Antibody substitutions against an actinomycete polyketide cyclase family protein

The target was a polyketide cyclase/dehydrase/lipid transport protein from Actinomycetes.

Target sequence: MPRPYASGVIAAPADTVWAQLRAFNDLPSWHPALSHSELVEGVDGQVGAVRRLTMASGGDPFDEKLITLDDTVRTFTYTFTGANPFGVRRYLSTVRVSPITDTGETFVEWWAEYDADASQEEELNTTFADGVFGTGIKELREKLA

Starting antibody Fv: VH: QVQLQESGPGLVKPSETLSLTCTVSGFSMFYLFFHWVRQAPGKGLEWLGVILINGSTYYNTPFTSRLTISVDTSKNQFSLKLSSVTAADTAVYYCARGPDIGMEHWGQGTLVTVSS VL: EIVLTQSPDFQSVTPKEKVTITCRASQSVYSDLHWYQQKPDQSPKLLIKHASTLQSGIPSRFSGSGSGTDFTLTINSLEAEDAATYYCQQDFKRRETFGQGTKLEIK

The two are predicted to dock like this:
């Protein structure tokens, strides 16, 4: 099972970082891959919320649904609810935010699990780990530090 | 797959504006970062700045008052303007791009000479 | 600003020798350090990303190691075609920087 993963340290308190990440419909304000997000179902930051995203590079909008959100461990998960620009199936992505008590900084982890044809896995893993997760963590670092 | 090509005048007079365009063929939704790097004759690589596909820019500190990088996604182009040039701006100028981790693709470079 | 200092600036080497090039960052860049090769009259080429990940098509004699502030590029058995200038580069911060370069010449 493919499991693309990225992590990084942000020089900001964990609650500050978590507040940005848990604002589910606010993704385009900090992630450069997205140009638009519209909440099409549910309440932002609550389980069941569906965001409709448009890539900055163009293409058809696609929907992501918030599946779990736990403020006590600063973790949420989300999935695609229809066609997606990556062509993956059974996609579940996780964001986890952890305080580094020694420094007051924050450790952010972002990963996914998905199903796709084996021939696509190497390219998809790089796309998610570097292009989606790693890029997002670095932009948060720039915005919140 | 992805190819980059710099274009623009090879000779610029002192105090004028150096203007270059990078044309990108082949497009990936996750190659969001478009860089300009230069190399003066016999010298090392100098990072000038980056533009993200959403228009956000980050410039190397010495150039913040003179440098403008822009992107035109409808033409698959991004551009560099460097104002008030001197002989010290004579260099080979490269455009480069990547998915945020290293610069995977580079243009061939274009020499710009600043001279009267 | 994160300053990257390479060592040595220049080295004259014999084929088949092991060559080590270092890069020291003025502050931690974690593993966000990359290595490039530039042959005369050519564009730079990415060799290693994330300190140690060898790029596709790059010979296995090249390797990278380190994290934080101290990084090493190693060429385990130098070939004549490896005569080039090598640069480290960080993108931990959006304002990125290159090291000053290390020129390798073959005796």
């Amino acid at each position: 099972m493919p499991r693309p993963y990225a992590s990084g340290v942000i020089a900001a308190p964990a609650d500050t970082v978590w507040a940005q990440l848990r604002a589910f419909n606010d993704l385009p304000s900090w992630h450069p891959a997205l140009s638009h997000s519209e909440l099409v179902e549910g309440v932002d930051g609550q389980v069941g919320a569906v965001r409709r995203l448009t890539m900055a590079s163009g293409g058809d909008p696609f929907d992501e649904k918030l599946i779990t959100l736990d403020d006590t461990v600063r973790t949420f998960t989300y999935t695609f609810t229809g066609a997606n620009p990556f062509g993956v199936r059974r996609y579940l992505s996780t964001v986890r935010v952890s305080p580094i008590t020694d420094t007051g900084e924050t450790f952010v982890e972002w990963w996914a699990e998905y199903d796709a044809d084996a021939s696509q896995e190497e390219e998809l893993n790089t796309t998610f780990a570097d292009g989606v997760f790693g890029t997002g963590i670095k932009e948060l670092r720039e915005k919140l530090a | 797959q992805v190819q980059l090509q710099e274009s623009g005048p090879g000779l610029v007079k002192p105090s004028e504006t150096l203007s270059l365009t990078c044309t990108v063929s082949g497009f990936s939704m996750f190659y969001l970062f478009f860089h300009w790097v230069r190399q003066a004759p016999g010298k090392g690589l100098e990072w000038l700045g980056v533009i993200l596909i959403n228009g956000s820019t980050y410039y190397n500190t010495p150039f913040t008052s003179r440098l403008t990088i822009s992107v035109d996604t409808s033409k698959n182009q991004f551009s560099l303007k460097l104002s008030s040039v001197t002989a010290a701006d004579t260099a080979v100028y490269y455009c480069a791009r990547g998915p945020d981790i290293g610069m995977e693709h580079w243009g061939q470079g274009t020499l710009v000479t600043v001279s009267s | 600003e994160i300053v990257l200092t390479q060592s040595p600036d220049f080295q004259s080497v014999t084929p088949k020798e092991k060559v080590t090039i270092t890069c020291r960052a003025s502050q931690s860049v974690y593993s966000d350090l990359h290595w490039y090769q530039q042959k005369p009259d050519q564009s730079p080429k990415l060799l290693i990303k994330h300190a140690s990940t060898l790029q596709s098509g790059i010979p296995s004699r090249f390797s990278g190691s380190g994290s934080g502030t101290d990084f090493t590029l190693t060429i385990n058995s130098l070939e004549a075609e490896d005569a080039a200038t090598y640069y480290c580069q960080q993108d931990f911060k959006r304002r990125e920087t290159f090291g000053q370069g290390t020129k390798l010449e073959i005796k």

All structures and binding effects described here were inferred by computation, not measured.

The first mutant combined heavy N54F and Y58R in CDR-H2 (numbered sequentially along each chain), and it was strongly disfavored by the calculation. In the parent, heavy Asn54 rested against target Pro32, and heavy Tyr58 hydrogen-bonded to target Glu139. The mutant could not be placed reliably on the target, so there were no new contacts to show whether the bulky ring, the added charge or both were responsible.

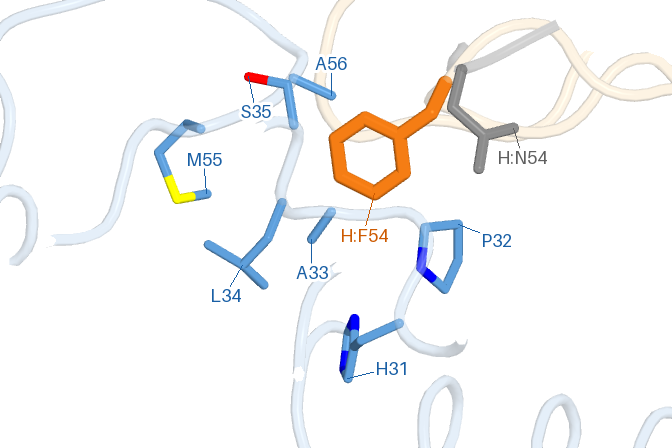
Heavy N54F laid onto the parent's pose near target Pro32, Ala33 and Met55, with the old side chain gray, the new one orange and target residues blue. These views use one predicted model apiece and draw its polar contacts as dashes; the text counts only contacts that most of the models share.

Heavy L52I with Y58L came out behind the parent in the prediction. Heavy Ile52 kept the contact with target Pro32, but heavy Leu58, lacking a hydroxyl, gave up the hydrogen bond to target Glu139 and found no lasting partner. Elsewhere, heavy Asp100 sat close to the similarly charged Glu139, and light Asp32 lost its salt bridge to target Lys138. The polar losses plausibly mattered, though neither substitution was tested alone.

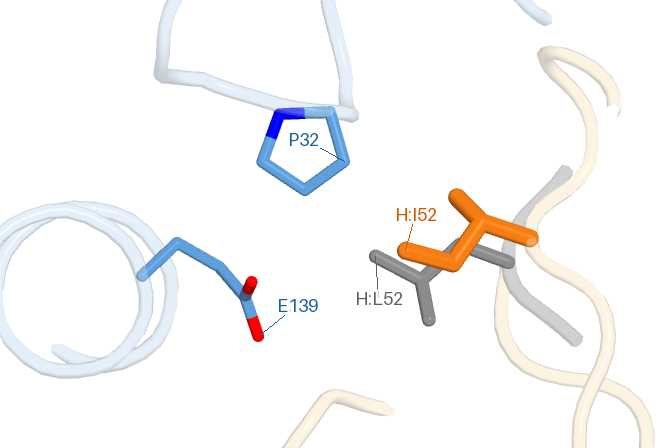
Heavy L52I beside target Pro32 and Glu139.

With heavy N54G alone, computed binding went down. Glycine had no side chain to lay against target Pro32, and farther away light Phe92 lost a backbone hydrogen bond to target Arg141. The asparagine may have helped to seat the antibody, either through its own contact or by keeping CDR-H2 in shape.

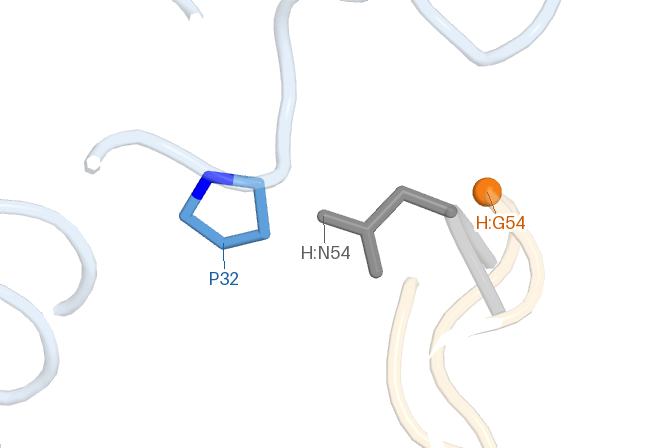
Heavy N54G next to target Pro32.

Light R94Y, in CDR-L3, left the prediction about level, and the parent was retained. Tyrosine lay along target Lys138, Glu139 and Glu142 as arginine had, with a hydrogen bond to Glu139 replacing the salt bridge. Target Lys138 lost its salt bridges to light Asp32 and Asp91 but gained one to light Glu96, so the exchanges may have roughly cancelled.

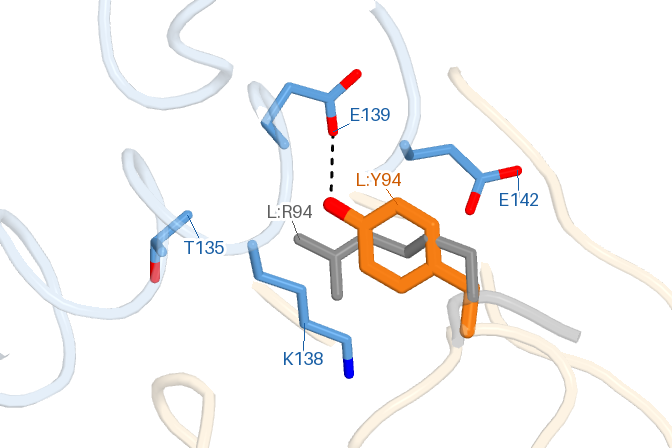
Light R94Y with target Thr135, Lys138, Glu139 and Glu142.

Pairing heavy F30D with light F92E made the antibody much less likely to bind, by the model. In the parent, heavy Phe30 of CDR-H1 nestled among target Met55, Phe86, Thr127, Gly131 and Val132, while light Phe92 leaned on target Arg141. No dependable complex emerged for the mutant. Putting a carboxylate into the largely nonpolar patch around heavy Phe30 was probably costly, but the light chain substitution could also have contributed.

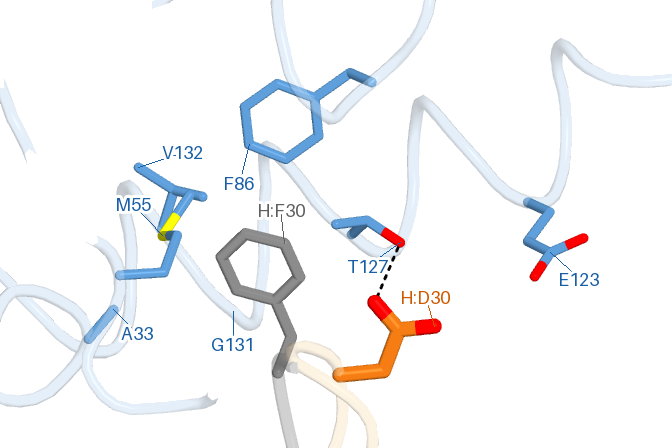
Heavy F30D among target Met55, Phe86, Thr127, Gly131 and Val132.

The modelled interface deteriorated with heavy I53F and light F92V. Heavy Ile53 had only grazed target Pro32 and Ala56, whereas phenylalanine settled against Ala56 and Ser57. Light Val92 still touched target Arg141 but lost the backbone hydrogen bond to it, and heavy Asn54 came away from target Pro32. The new ring's contacts apparently did not make up for these losses.

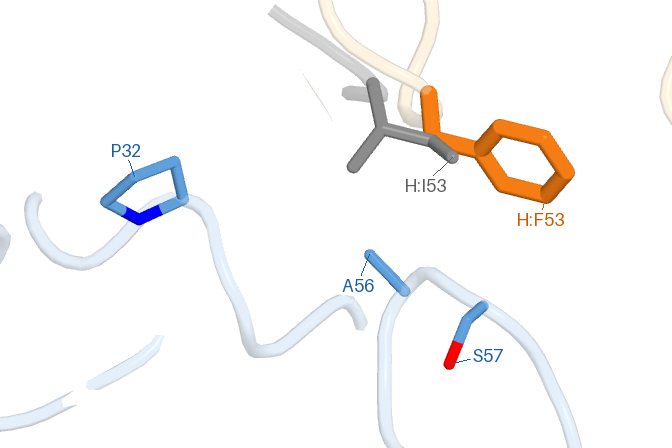
Heavy I53F near target Pro32, Ala56 and Ser57.

Heavy D100A, in CDR-H3, came out far ahead in the prediction and became the new parent. Aspartate had hydrogen-bonded to target Thr135 and made a backbone hydrogen bond with target Lys138, while alanine simply sat against Thr135. Heavy Phe30, Phe33 and Ile53 gained contacts with target Asp130, Glu139 and Ala56, respectively, although a few others were lost. The aspartate had approached target Glu139 in several earlier mutants, so charge repulsion and the cost of stripping water from a carboxylate may have outweighed its hydrogen bonds.

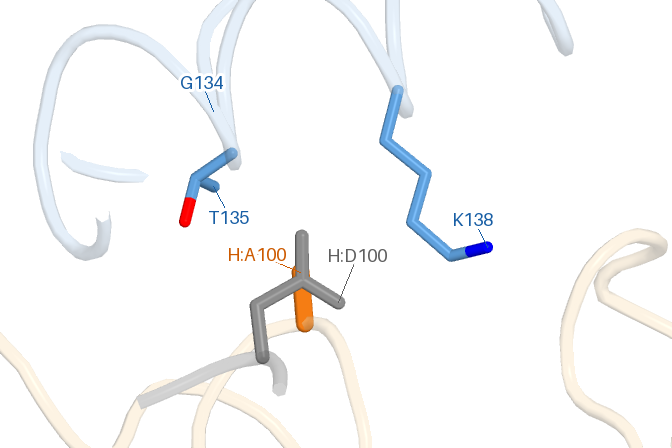
Heavy D100A beside target Gly134, Thr135 and Lys138.

When heavy L32I and S56R were added, computed binding went up, and both were carried forward with D100A as the parent. Heavy Ile32 covered target Pro32 and Ala33 just as leucine had. Heavy Ser56 had lacked a stable partner, but the longer, positively charged arginine formed a salt bridge with target Glu139, and heavy Tyr58 regained its hydrogen bond to that glutamate. The salt bridge was the most visible gain, although its effect could not be separated from that of the isoleucine.

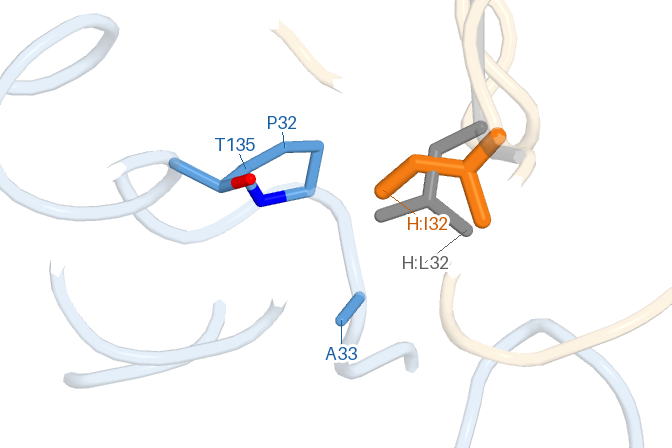
Heavy L32I with target Pro32, Ala33 and Thr135.

Heavy I53D together with N54F fell far behind this parent in the prediction. Heavy Ile53 had lain against target Ala56 and Ser57, and heavy Asn54 against target Pro32, but the mutant had no trustworthy binding pose. Both mutants containing N54F thus ended the same way, which suggested that a large ring fitted poorly there, without proving it.

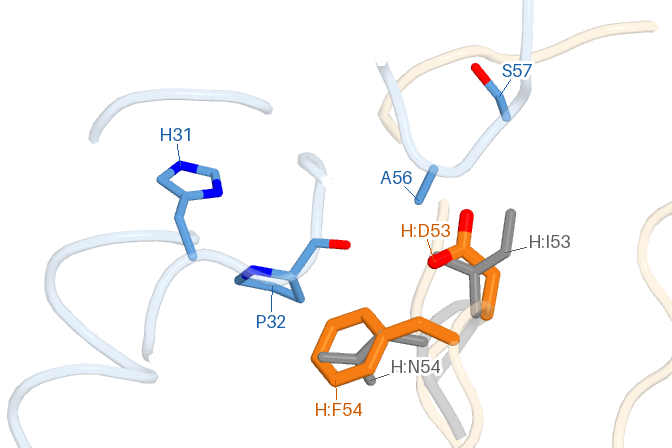
Heavy I53D and N54F near target His31, Pro32, Ala56 and Ser57.

The combination of heavy I53N and light D32I was heavily disfavored by the calculation. Heavy Asn53 only brushed target Ala56 and Ser57, where isoleucine had made firm contact. In CDR-L1, light Ile32 could not replace the aspartate's salt bridge to target Lys138 and made no consistent contact of its own. Either loss, or both, could have explained the drop.

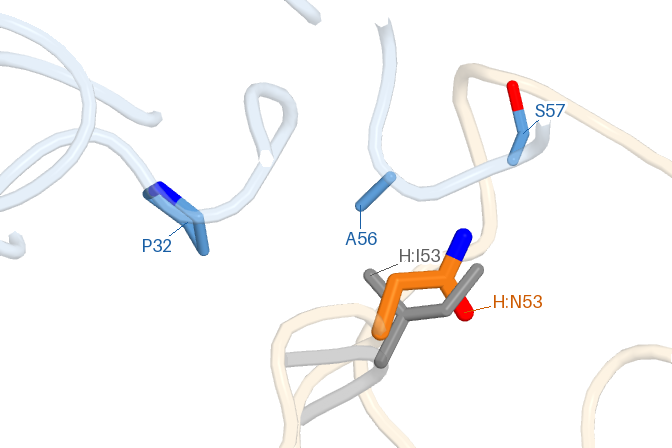
Heavy I53N beside target Pro32, Ala56 and Ser57.

A mutant carrying heavy S28L and light D32E was less likely to bind, by the model. Light Glu32 preserved the salt bridge to target Lys138, and heavy Leu28 lost only the serine's faint contact with target Ser57. Nearby, heavy Phe30 moved from target Thr126 and Asp130 toward Ala33, Met55 and Phe86. These contacts did not clearly explain the result.

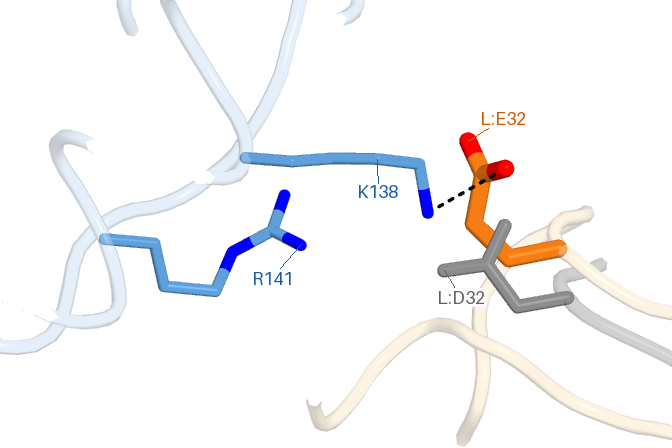
Light D32E with target Lys138 and Arg141.

Heavy S28G plus A100P sent computed binding sharply down. Heavy Gly28 still skimmed target Ser57, and heavy Pro100 met target Thr135 as alanine had. Heavy Phe30 shifted as in the previous mutant, and heavy Phe33 parted from target Glu139. Since glycine loosens a backbone and proline restricts it, altered loop geometry was a plausible cause.

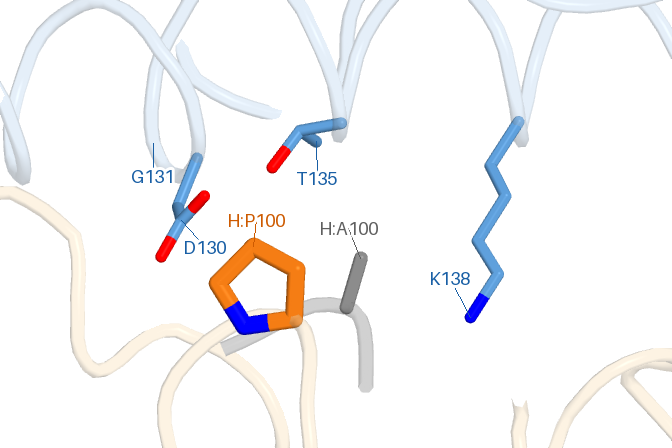
Heavy A100P near target Asp130, Gly131, Thr135 and Lys138.

With light D32W and K93H, the modelled interface deteriorated. Light Trp32 lay against target Lys138 but could not form the aspartate's salt bridge, while light His93, like the lysine before it, hardly reached target Glu142. Light Phe92 gained a backbone hydrogen bond to target Lys138, which apparently did not compensate for the missing charge pair.

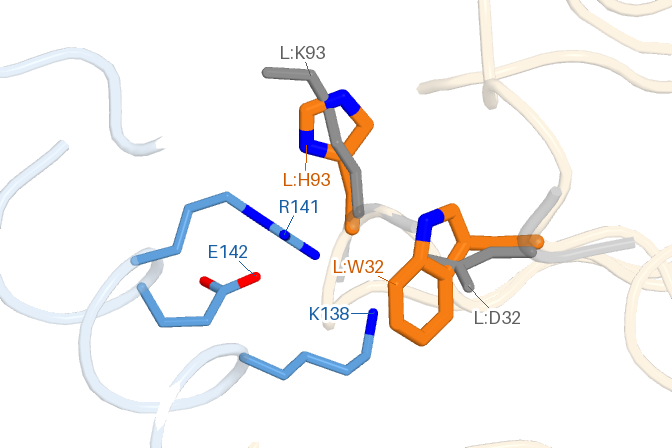
Light D32W and K93H with target Lys138, Arg141 and Glu142.

On its own, light D91P in CDR-L3 was strongly disfavored by the calculation. The backbone hydrogen bond to target Lys138 survived, but the salt bridge disappeared, and heavy Phe33 lost contact with target Glu139. This pointed to a need for an acid at light position 91, though proline may also have strained the loop.

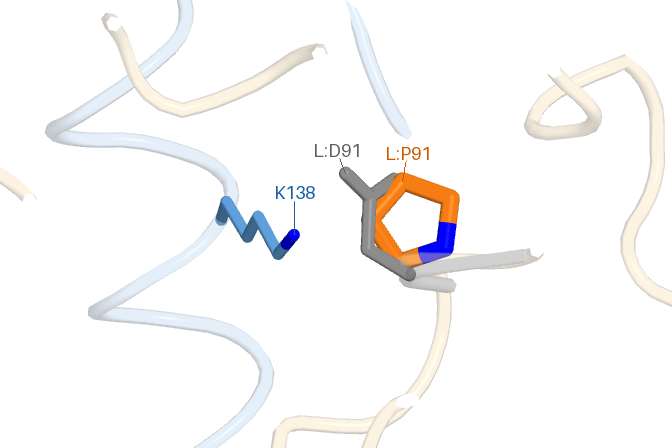
Light D91P beside target Lys138.

Heavy M29L with N54T came out far behind in the prediction. Heavy Leu29 retained the contacts with target Met55 and Phe86, and heavy Thr54 the one with target Pro32. Heavy Phe30, however, lost touch with target Thr126 and Asp130, as did heavy Leu52 with target Glu139. These shifts did not readily account for so large a drop, though both new side chains were branched closer to the backbone and may have fitted differently.

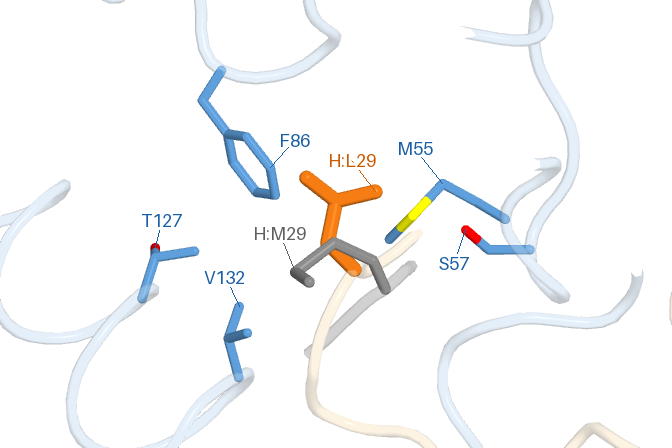
Heavy M29L among target Met55, Ser57, Phe86 and Val132.

The best design overall carried heavy L32I, S56R and D100A with an unchanged light chain. It was far ahead of the starting antibody in the prediction, and its interface was modelled with confidence.

Final antibody Fv: VH: QVQLQESGPGLVKPSETLSLTCTVSGFSMFYIFFHWVRQAPGKGLEWLGVILINGRTYYNTPFTSRLTISVDTSKNQFSLKLSSVTAADTAVYYCARGPAIGMEHWGQGTLVTVSS VL: EIVLTQSPDFQSVTPKEKVTITCRASQSVYSDLHWYQQKPDQSPKLLIKHASTLQSGIPSRFSGSGSGTDFTLTINSLEAEDAATYYCQQDFKRRETFGQGTKLEIK

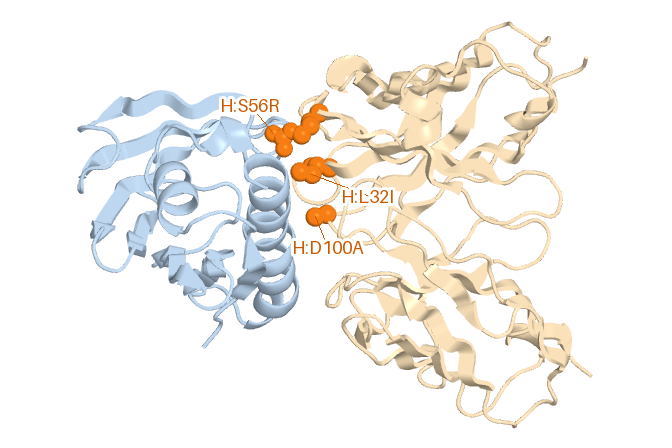
The whole final complex, with the target pale blue, the antibody pale orange and the side chains of heavy L32I, S56R and D100A as orange spheres.

Taken together, the predictions favored complementary charges along the target helix bearing Lys138 and Glu139. Light Asp32 and Asp91 paired with the lysine, while heavy Arg56, light Arg94 and the hydroxyl of heavy Tyr58 met the glutamate, with tyrosine serving about equally well at light position 94. The clearest preference was for a small, neutral alanine over aspartate at heavy position 100, facing target Thr135.

Elsewhere, the favored design relied mostly on nonpolar side chains. Heavy Met29 covered target Met55 and Phe86, heavy Phe30 lay along the target helix from Thr126 to Gly131, and heavy Ile53 met target Ala56 and Ser57. Heavy Ile32 and Leu52 joined the polar Asn54 around target Pro32, while the rings of heavy Phe33 and light Phe92 rested on target Thr135 and Arg141, respectively.

Single substitutions argued against glycine at heavy position 54 and proline at light position 91. With less certainty, because the substitutions came in pairs, the predictions also disfavored an acid at heavy position 30, polar residues at heavy 53, a bulky ring at heavy 54, proline at heavy 100, and every replacement tried for heavy Tyr58 or light Asp32.